# A nanobody against an ASCH domain protein

Near the end of one helix in the ASCH domain-containing protein of Nitrosomonas marina sits a glutamate, offering a negative charge and hydrogen-bond acceptors to an approaching binder. Our binder is a nanobody of 124 residues. All structures and binding outcomes here come from computation rather than measurement.

The target sequence, possibly one domain of the protein: MKPLFIPLNAWAYEQFEAGTKTDELRRYGPRWNEKTCIPGRPAILSRGYGTKNRMSGTISAFKKVHGSQLNSAYKEAVLRVYGTLDIDVAVISITDLEDIK

The starting nanobody: QVQLQESGGGLVQAGDSLRLSCAASGRTFRRFLFGWFRQAPGKEREFVAGISRAGRYIHYADFVKGRFTISRDNVKNTVYLQMNSLKPEDTAVYYCAALRYVGEGWTESNVDYWGQGTQVTVSS

Folding the sequences together gives this model.
Amino acid sequence: MKPLFIPLNAWAYEQFEAGTKTDELRRYGPRWNEKTCIPGRPAILSRGYGTKNRMSGTISAFKKVHGSQLNSAYKEAVLRVYGTLDIDVAVISITDLEDIK
Amino acid sequence: QVQLQESGGGLVQAGDSLRLSCAASGRTFRRFLFGWFRQAPGKEREFVAGISRAGRYIHYADFVKGRFTISRDNVKNTVYLQMNSLKPEDTAVYYCAALRYVGEGWTESNVDYWGQGTQVTVSS
Repeated sequence: MKPLFIPLNAWAYEQFEAGTKTDELRRYGPRWNEKTCIPGRPAILSRGYGTKNRMSGTISAFKKVHGSQLNSAYKEAVLRVYGTLDIDVAVISITDLEDIK
Repeated sequence: QVQLQESGGGLVQAGDSLRLSCAASGRTFRRFLFGWFRQAPGKEREFVAGISRAGRYIHYADFVKGRFTISRDNVKNTVYLQMNSLKPEDTAVYYCAALRYVGEGWTESNVDYWGQGTQVTVSS
């Protein structure tokens, strides 16, 4: 199965590298759903679209969660990026992170 | 599975330096963050220093910042703790720890694999 490509802003990428982030939050939809984010599927986390800073990982879990039902930290993140909690959020859990070099 | 083996401990005088090494065997050294913890007689095990997967993010406990330096060599699959200006209060068994995830902090509950420990004794 082809790895799921997950482009990240610098801050999110650095949080995964630092070990403080295990979930990526995206707007639920055609790119981020149960058919694309299958547990066991390989993932490539990239700092932007370049090739210099990437990690491999494995999708460990996927949940569709309405923004209003998220914990307070995730609500804050969704509000900052999307400006509303009235959306469905793809909560993508990623394990086995490894620096690609 | 990862196995961790510490070395470099011993008996030294106050003010001396020691370099601890932690050799990691098994799969995918680059997958792990690494930490050093220590346990003095009669005390709970406490965090000393931690280093991220690529080595870019380093944390020290407040009491050791400035005297100790953590580093990692991803070619040799080894983690180091350089300890300078040692004090009798640094006497402890030092443990290497491998973590997939730090989460809310460098805690024992987040550690996936422990080394067996190496004794550091600092005499006055």

Numbering runs sequentially along each chain, without an antibody scheme. The glutamate is target Glu17, and the nanobody's CDR2 loop meets its helix. CDR3 lies along the loop from target Gly19 to Thr22, while CDR1 reaches the acidic tail, target Asp96 to Asp99. Each step mutates the baseline, the best design so far, and is compared with it.

## The three loops

Step 1. Binder Trp106, in CDR3, has no steady contact with the target. What does Trp106Tyr do?

Prediction: Affinity is about the same, and the baseline stays. The smaller ring also makes no lasting contact, although binder Val102 now rests against target Gly19.

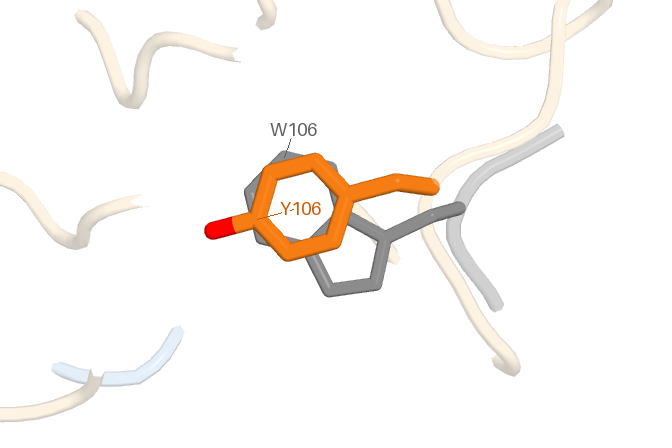
Trp106Tyr, with the old side chain gray and the new one orange; target residues, blue in the close-ups, are too distant to appear here. The close-ups each come from a single predicted structure, whose polar contacts are dashed; a bond that most other predictions lack is treated as absent in the text.

Step 2. Binder Phe32, in CDR1, also lacks a steady contact. Does adding a hydroxyl with Phe32Tyr matter?

Prediction: The calculation sees little difference, and the baseline stands. The hydroxyl finds no partner on the target.

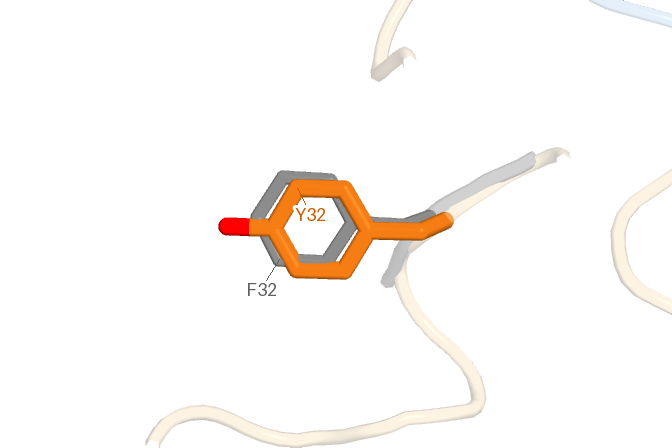
Phe32Tyr, with no target residue near enough to draw.

Step 3. Binder Arg30 lies against target Glu98, and Arg31 against Asp96 and Glu98. Binder Tyr57 hydrogen-bonds to target Glu14 and touches Glu17 and Ala18, while Gly103 pairs its backbone with target Gly19. What follows from Arg30Ile, Arg31Lys, Tyr57Ile and Gly103Asp together?

Prediction: The loss is large, and the mutations are dropped. No reliable bound arrangement emerges. Removing a positive charge and adding a negative one may suit this acidic site poorly, but no single mutation can be blamed.

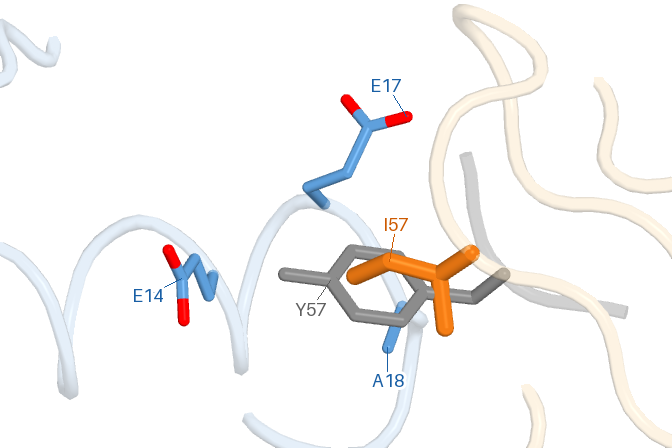
Tyr57Ile beside target Glu14, Glu17 and Ala18.

## CDR2 and the helix

Step 4. Binder Arg56 forms a salt bridge with target Glu17, whereas Phe32, Ile58 and Trp106 make no steady contact. How does the combination of Phe32Tyr, Arg56Thr, Ile58Thr and Trp106Tyr fare?

Prediction: It comes out ahead and becomes the baseline. Thr56 hydrogen-bonds to Glu17, and the other three still make no contact. Binder Arg30 gains a backbone-to-backbone bond with target Asp99, and binder Leu33 touches target Ala18 as Tyr57 leaves it. Each new tyrosine is neutral alone, which points toward the threonines, but their effects are not separated.

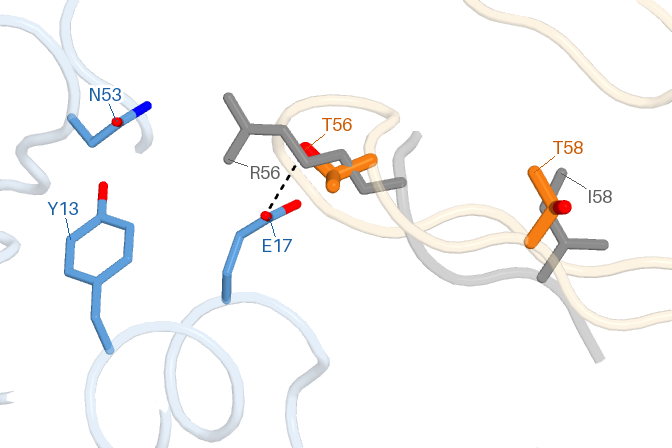
Arg56Thr and Ile58Thr with target Tyr13, Glu17 and Asn53.

Step 5. In this baseline, binder Ala54 sits against target Glu17 and hydrogen-bonds to it through its backbone. What happens with Ala54Val?

Prediction: Affinity decreases sharply, so alanine stays. The model cannot place the variant with confidence. A branched side chain probably crowds a spot where the backbone must approach closely.

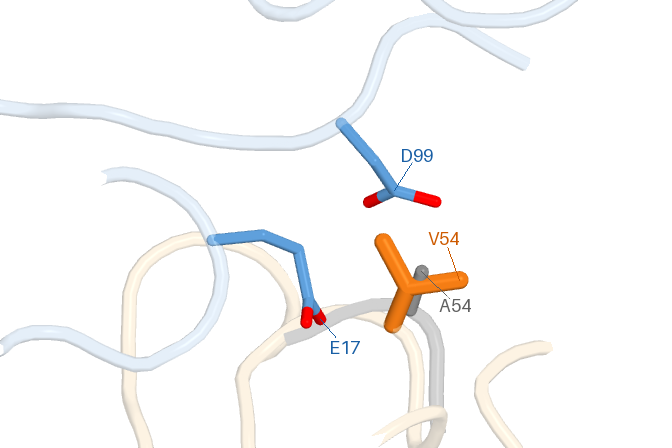
Ala54Val near target Glu17 and Asp99.

## The acidic tail and the end of the helix

Step 6. Binder Arg31 lies against target Asp96 and Glu98, forming a salt bridge with the latter. What is the effect of Arg31Tyr?

Prediction: Tyrosine is disfavored by the calculation and is not kept. It touches both acids but cannot form the salt bridge, which suggests that charge matters here beyond simply covering the surface.

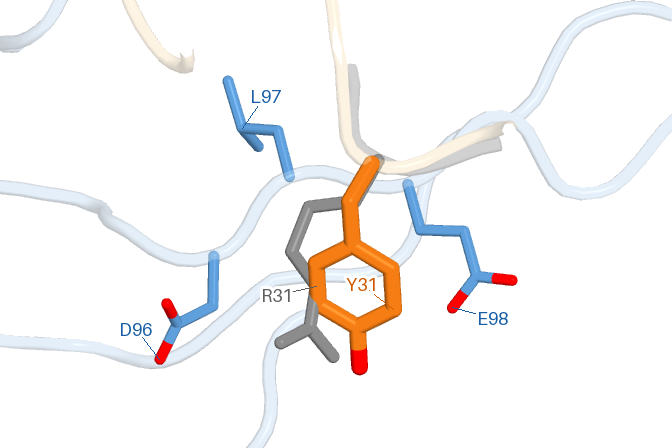
Arg31Tyr alongside target Asp96, Leu97 and Glu98.

Step 7. Binder Arg53, in CDR2, hydrogen-bonds to the backbone of target Phe16 and leans on Leu97. How does the model treat Arg53Lys?

Prediction: The variant is far less likely to bind, and arginine remains. No dependable complex is found, although the charge is preserved. Arginine's longer reach and flat guanidinium group, with its several hydrogen-bond donors, may be what this spot needs.

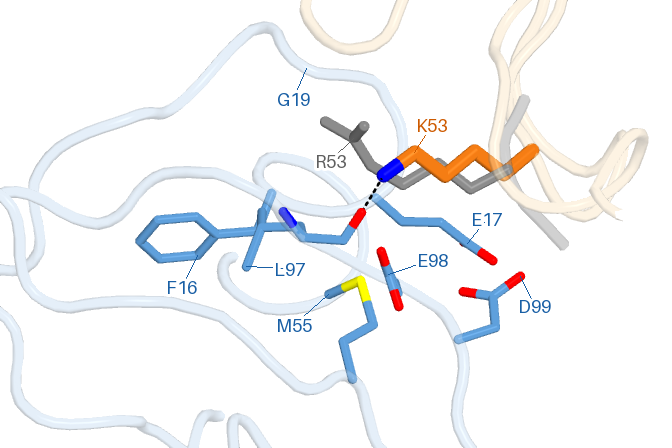
Arg53Lys among target Phe16, Glu17, Gly19, Met55 and Leu97 to Asp99.

Step 8. Binder Arg30 contacts target Asp99 and Lys101, Arg31 pairs with Glu98, Leu33 touches Ala18 and Gly19, and Arg53 spans Phe16 and Leu97. Where do Arg30Leu, Arg31Ser, Leu33Val and Arg53Ser take the design?

Prediction: It falls far behind and is set aside. Its position on the target is uncertain. Losing three positive charges next to the acidic tail is a plausible cause, though the individual costs are unknown.

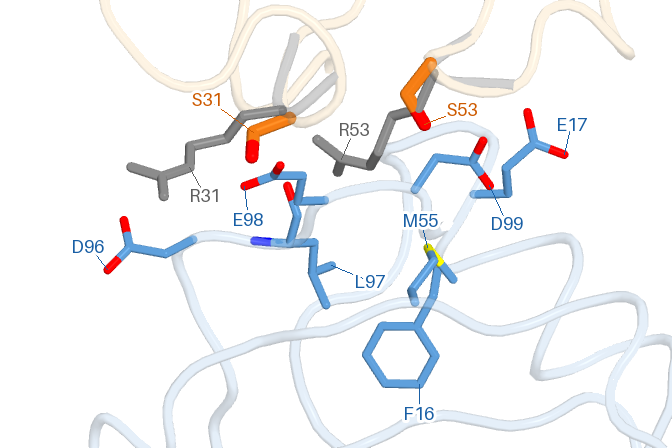
Arg53Ser and Arg31Ser, laid onto the earlier design's pose, with target Phe16, Glu17, Met55 and Asp96 to Asp99.

Step 9. Asparagine is short and neutral, and it can donate hydrogen bonds. With binder Arg53 still meeting target Phe16 and Leu97, what does Arg53Asn bring?

Prediction: Affinity decreases steeply, leaving the baseline in place. The model settles on no convincing complex. The amide is probably too short to make both of arginine's contacts.

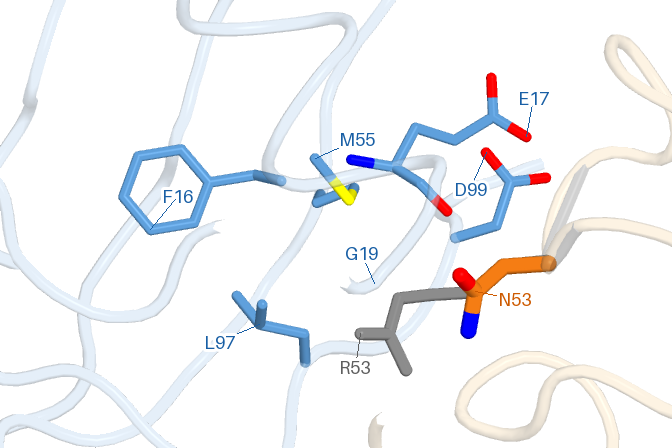
Arg53Asn, laid onto the earlier design's pose, near target Phe16, Glu17, Gly19, Met55, Leu97 and Asp99.

## Glu17 and the surrounding loops

Step 10. Binder Thr56 hydrogen-bonds to target Glu17, with target Arg47 in the neighborhood. What do we expect from Thr56Lys?

Prediction: The gain is large, and this is the new baseline. Lys56 forms a salt bridge with Glu17 despite approaching the like charge of Arg47. Binder Tyr57 gains a hydrogen bond to Glu17 as Ser52 loses one, and binder Leu33 leaves target Ala18. Binder Arg30 now forms a salt bridge with target Glu98 and trades its backbone-to-backbone bond with Asp99 for another hydrogen bond to that backbone.

The starting Arg56 also pairs with Glu17, so the salt bridge may not be the whole explanation. Lysine may fit better or help its neighbors settle, but the two are never compared in the same background.

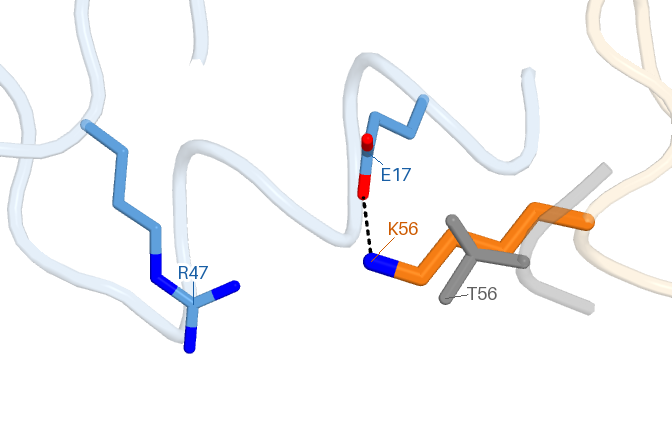
Thr56Lys with target Glu17 and Arg47.

Step 11. Binder Arg100, in CDR3, has no steady target contact. What does Arg100Lys change?

Prediction: The two designs come out about level, so Arg100 stays. Lysine keeps the charge and likewise makes no lasting contact.

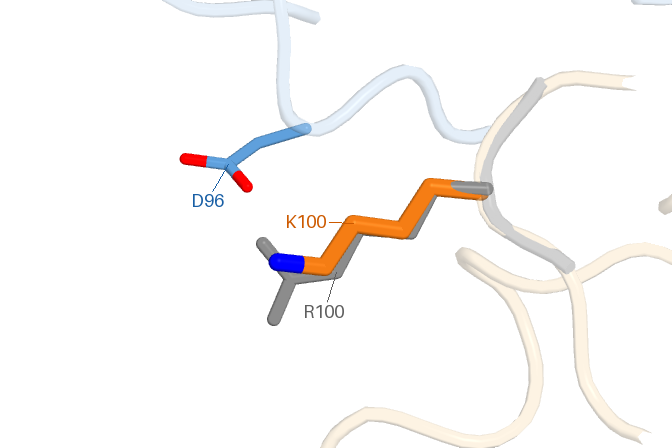
Arg100Lys near target Asp96.

Step 12. With Lys56 in place, binder Arg53 still bonds to the target Phe16 backbone and touches Leu97. How does Arg53Asn fare in this setting?

Prediction: It is strongly disfavored and is discarded. This time a contact can be read: Asn53 hydrogen-bonds to the backbone of Leu97. That apparently cannot replace the bond to Phe16, the packing and the charge.

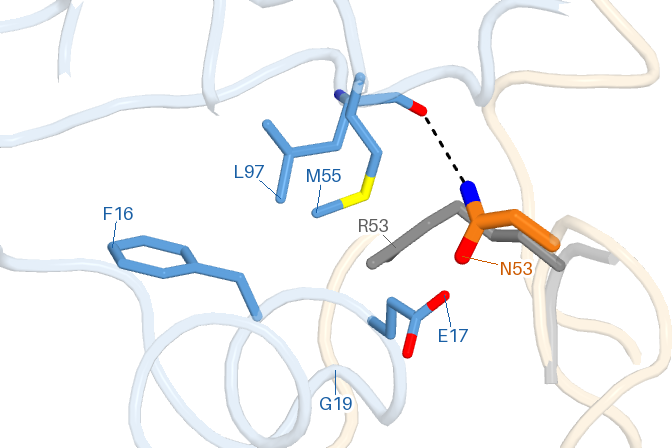
Arg53Asn with target Phe16, Glu17, Gly19, Met55 and Leu97.

Step 13. Binder Glu104, in CDR3, makes no steady contact. What comes of removing its side chain with Glu104Gly?

Prediction: Affinity increases, and the variant becomes the baseline. Gly104 makes no contact either, and binder Val102 loses its touch on target Thr20, so the contacts do not explain the gain. Less negative charge near an acidic site, or a more flexible loop, might contribute.

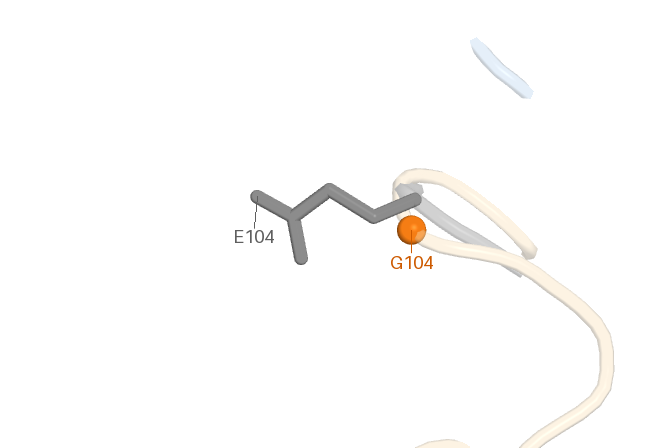
Glu104Gly, with no target residue close enough to show.

Step 14. Binder Tyr57 now hydrogen-bonds to target Glu17 and rests on Glu17 and Ala18. What happens when Tyr57Phe removes the hydroxyl?

Prediction: The design is much less likely to bind, by the model, and tyrosine is retained. Phe57 touches target Glu14, Glu17 and Ala18, but the hydrogen bond is gone. Binder Ser52 and the Arg53 backbone take up bonds to Glu17, while the salt bridges from Lys56 to Glu17 and from Arg30 to Glu98 disappear, and Ala54 leaves target Asp99. The hydroxyl seems to help organize contacts well beyond its own.

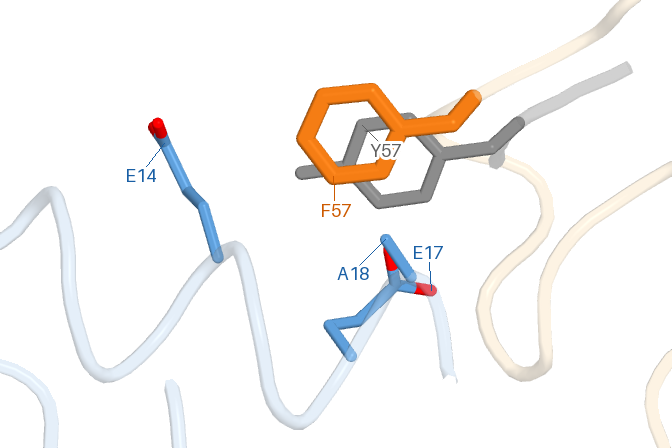
Tyr57Phe against target Glu14, Glu17 and Ala18.

Step 15. Binder Arg31 meets target Asp96 and Glu98, Leu33 touches Gly19, and Tyr101 lies on Thr20 and Thr22. Binder Arg53 now has a salt bridge with target Asp99 in addition to its Phe16 and Leu97 contacts. What is the result of Arg31Gly, Leu33Asn, Arg53Lys and Tyr101Gln?

Prediction: A large loss follows, and none is carried forward. The model finds no trustworthy placement. Arg53Lys alone is costly on an earlier baseline and could be enough, so we learn little about the other three.

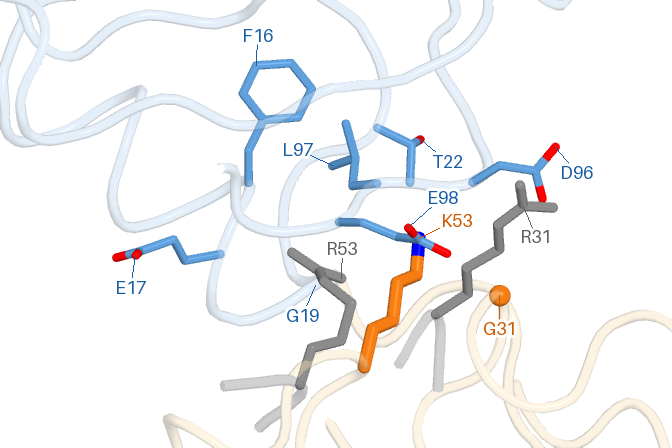
Arg53Lys and Arg31Gly with target Phe16, Glu17, Gly19, Thr22 and Asp96 to Glu98.

Step 16. Binder Arg53 touches the hydrophobic target Leu97 as well as bonding to Phe16 and Asp99. What does the nonpolar substitution Arg53Val do?

Prediction: It comes out far behind, and the baseline holds. Val53 only grazes target Glu17 and Leu97 to Asp99. It appears too short to pack well, and it offers neither a charge nor a side-chain hydrogen bond.

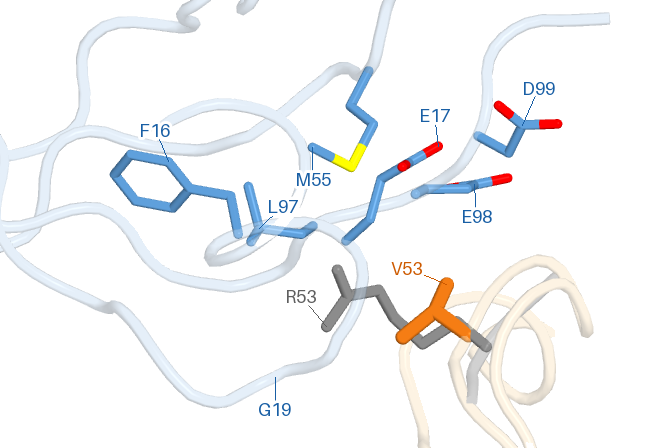
Arg53Val amid target Phe16, Glu17, Gly19, Met55 and Leu97 to Asp99.

## What the site asks of a binder

The best design is the one from step 13, which differs from the start by Phe32Tyr, Arg56Lys, Ile58Thr, Glu104Gly and Trp106Tyr. It is predicted to bind far better than the start, with a confidently modelled interface.

Its sequence: QVQLQESGGGLVQAGDSLRLSCAASGRTFRRYLFGWFRQAPGKEREFVAGISRAGKYTHYADFVKGRFTISRDNVKNTVYLQMNSLKPEDTAVYYCAALRYVGGGYTESNVDYWGQGTQVTVSS

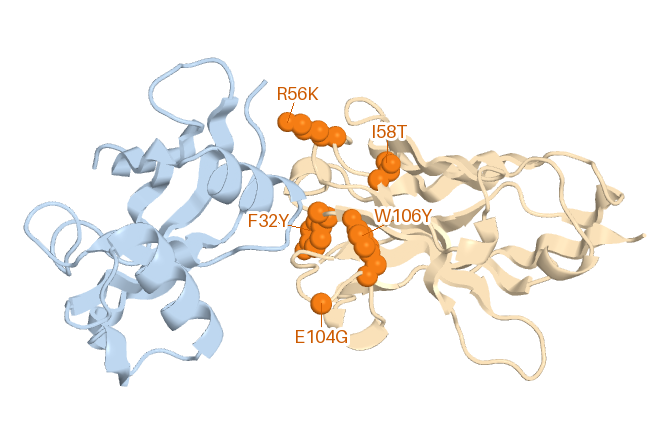
The final complex, with the target pale blue, the binder pale orange and the side chains that differ from the start as orange spheres.

The predictions favor positive side chains facing the target's acids. At binder position 53 they favor arginine, which links the target Phe16 backbone, Leu97 and Asp99; lysine, asparagine and valine all fall far short. Binder Arg30 and Arg31 both pair with target Glu98, though only Arg31 is tested alone.

Around target Glu17, the calculation prefers lysine to threonine at binder position 56, a tyrosine with its hydroxyl at 57, and a small alanine at 54. Binder Leu33, Tyr101 and Val102 cover the target loop from Gly19 to Thr22, but no step isolates their side chains. Away from direct contact, glycine is favored over glutamate at 104, and conservative swaps at 32, 100 and 106 matter little.

By the model, the things to avoid are replacing Arg53, adding bulk at 54, removing the Tyr57 hydroxyl and stripping positive charge from the residues that face the acidic tail.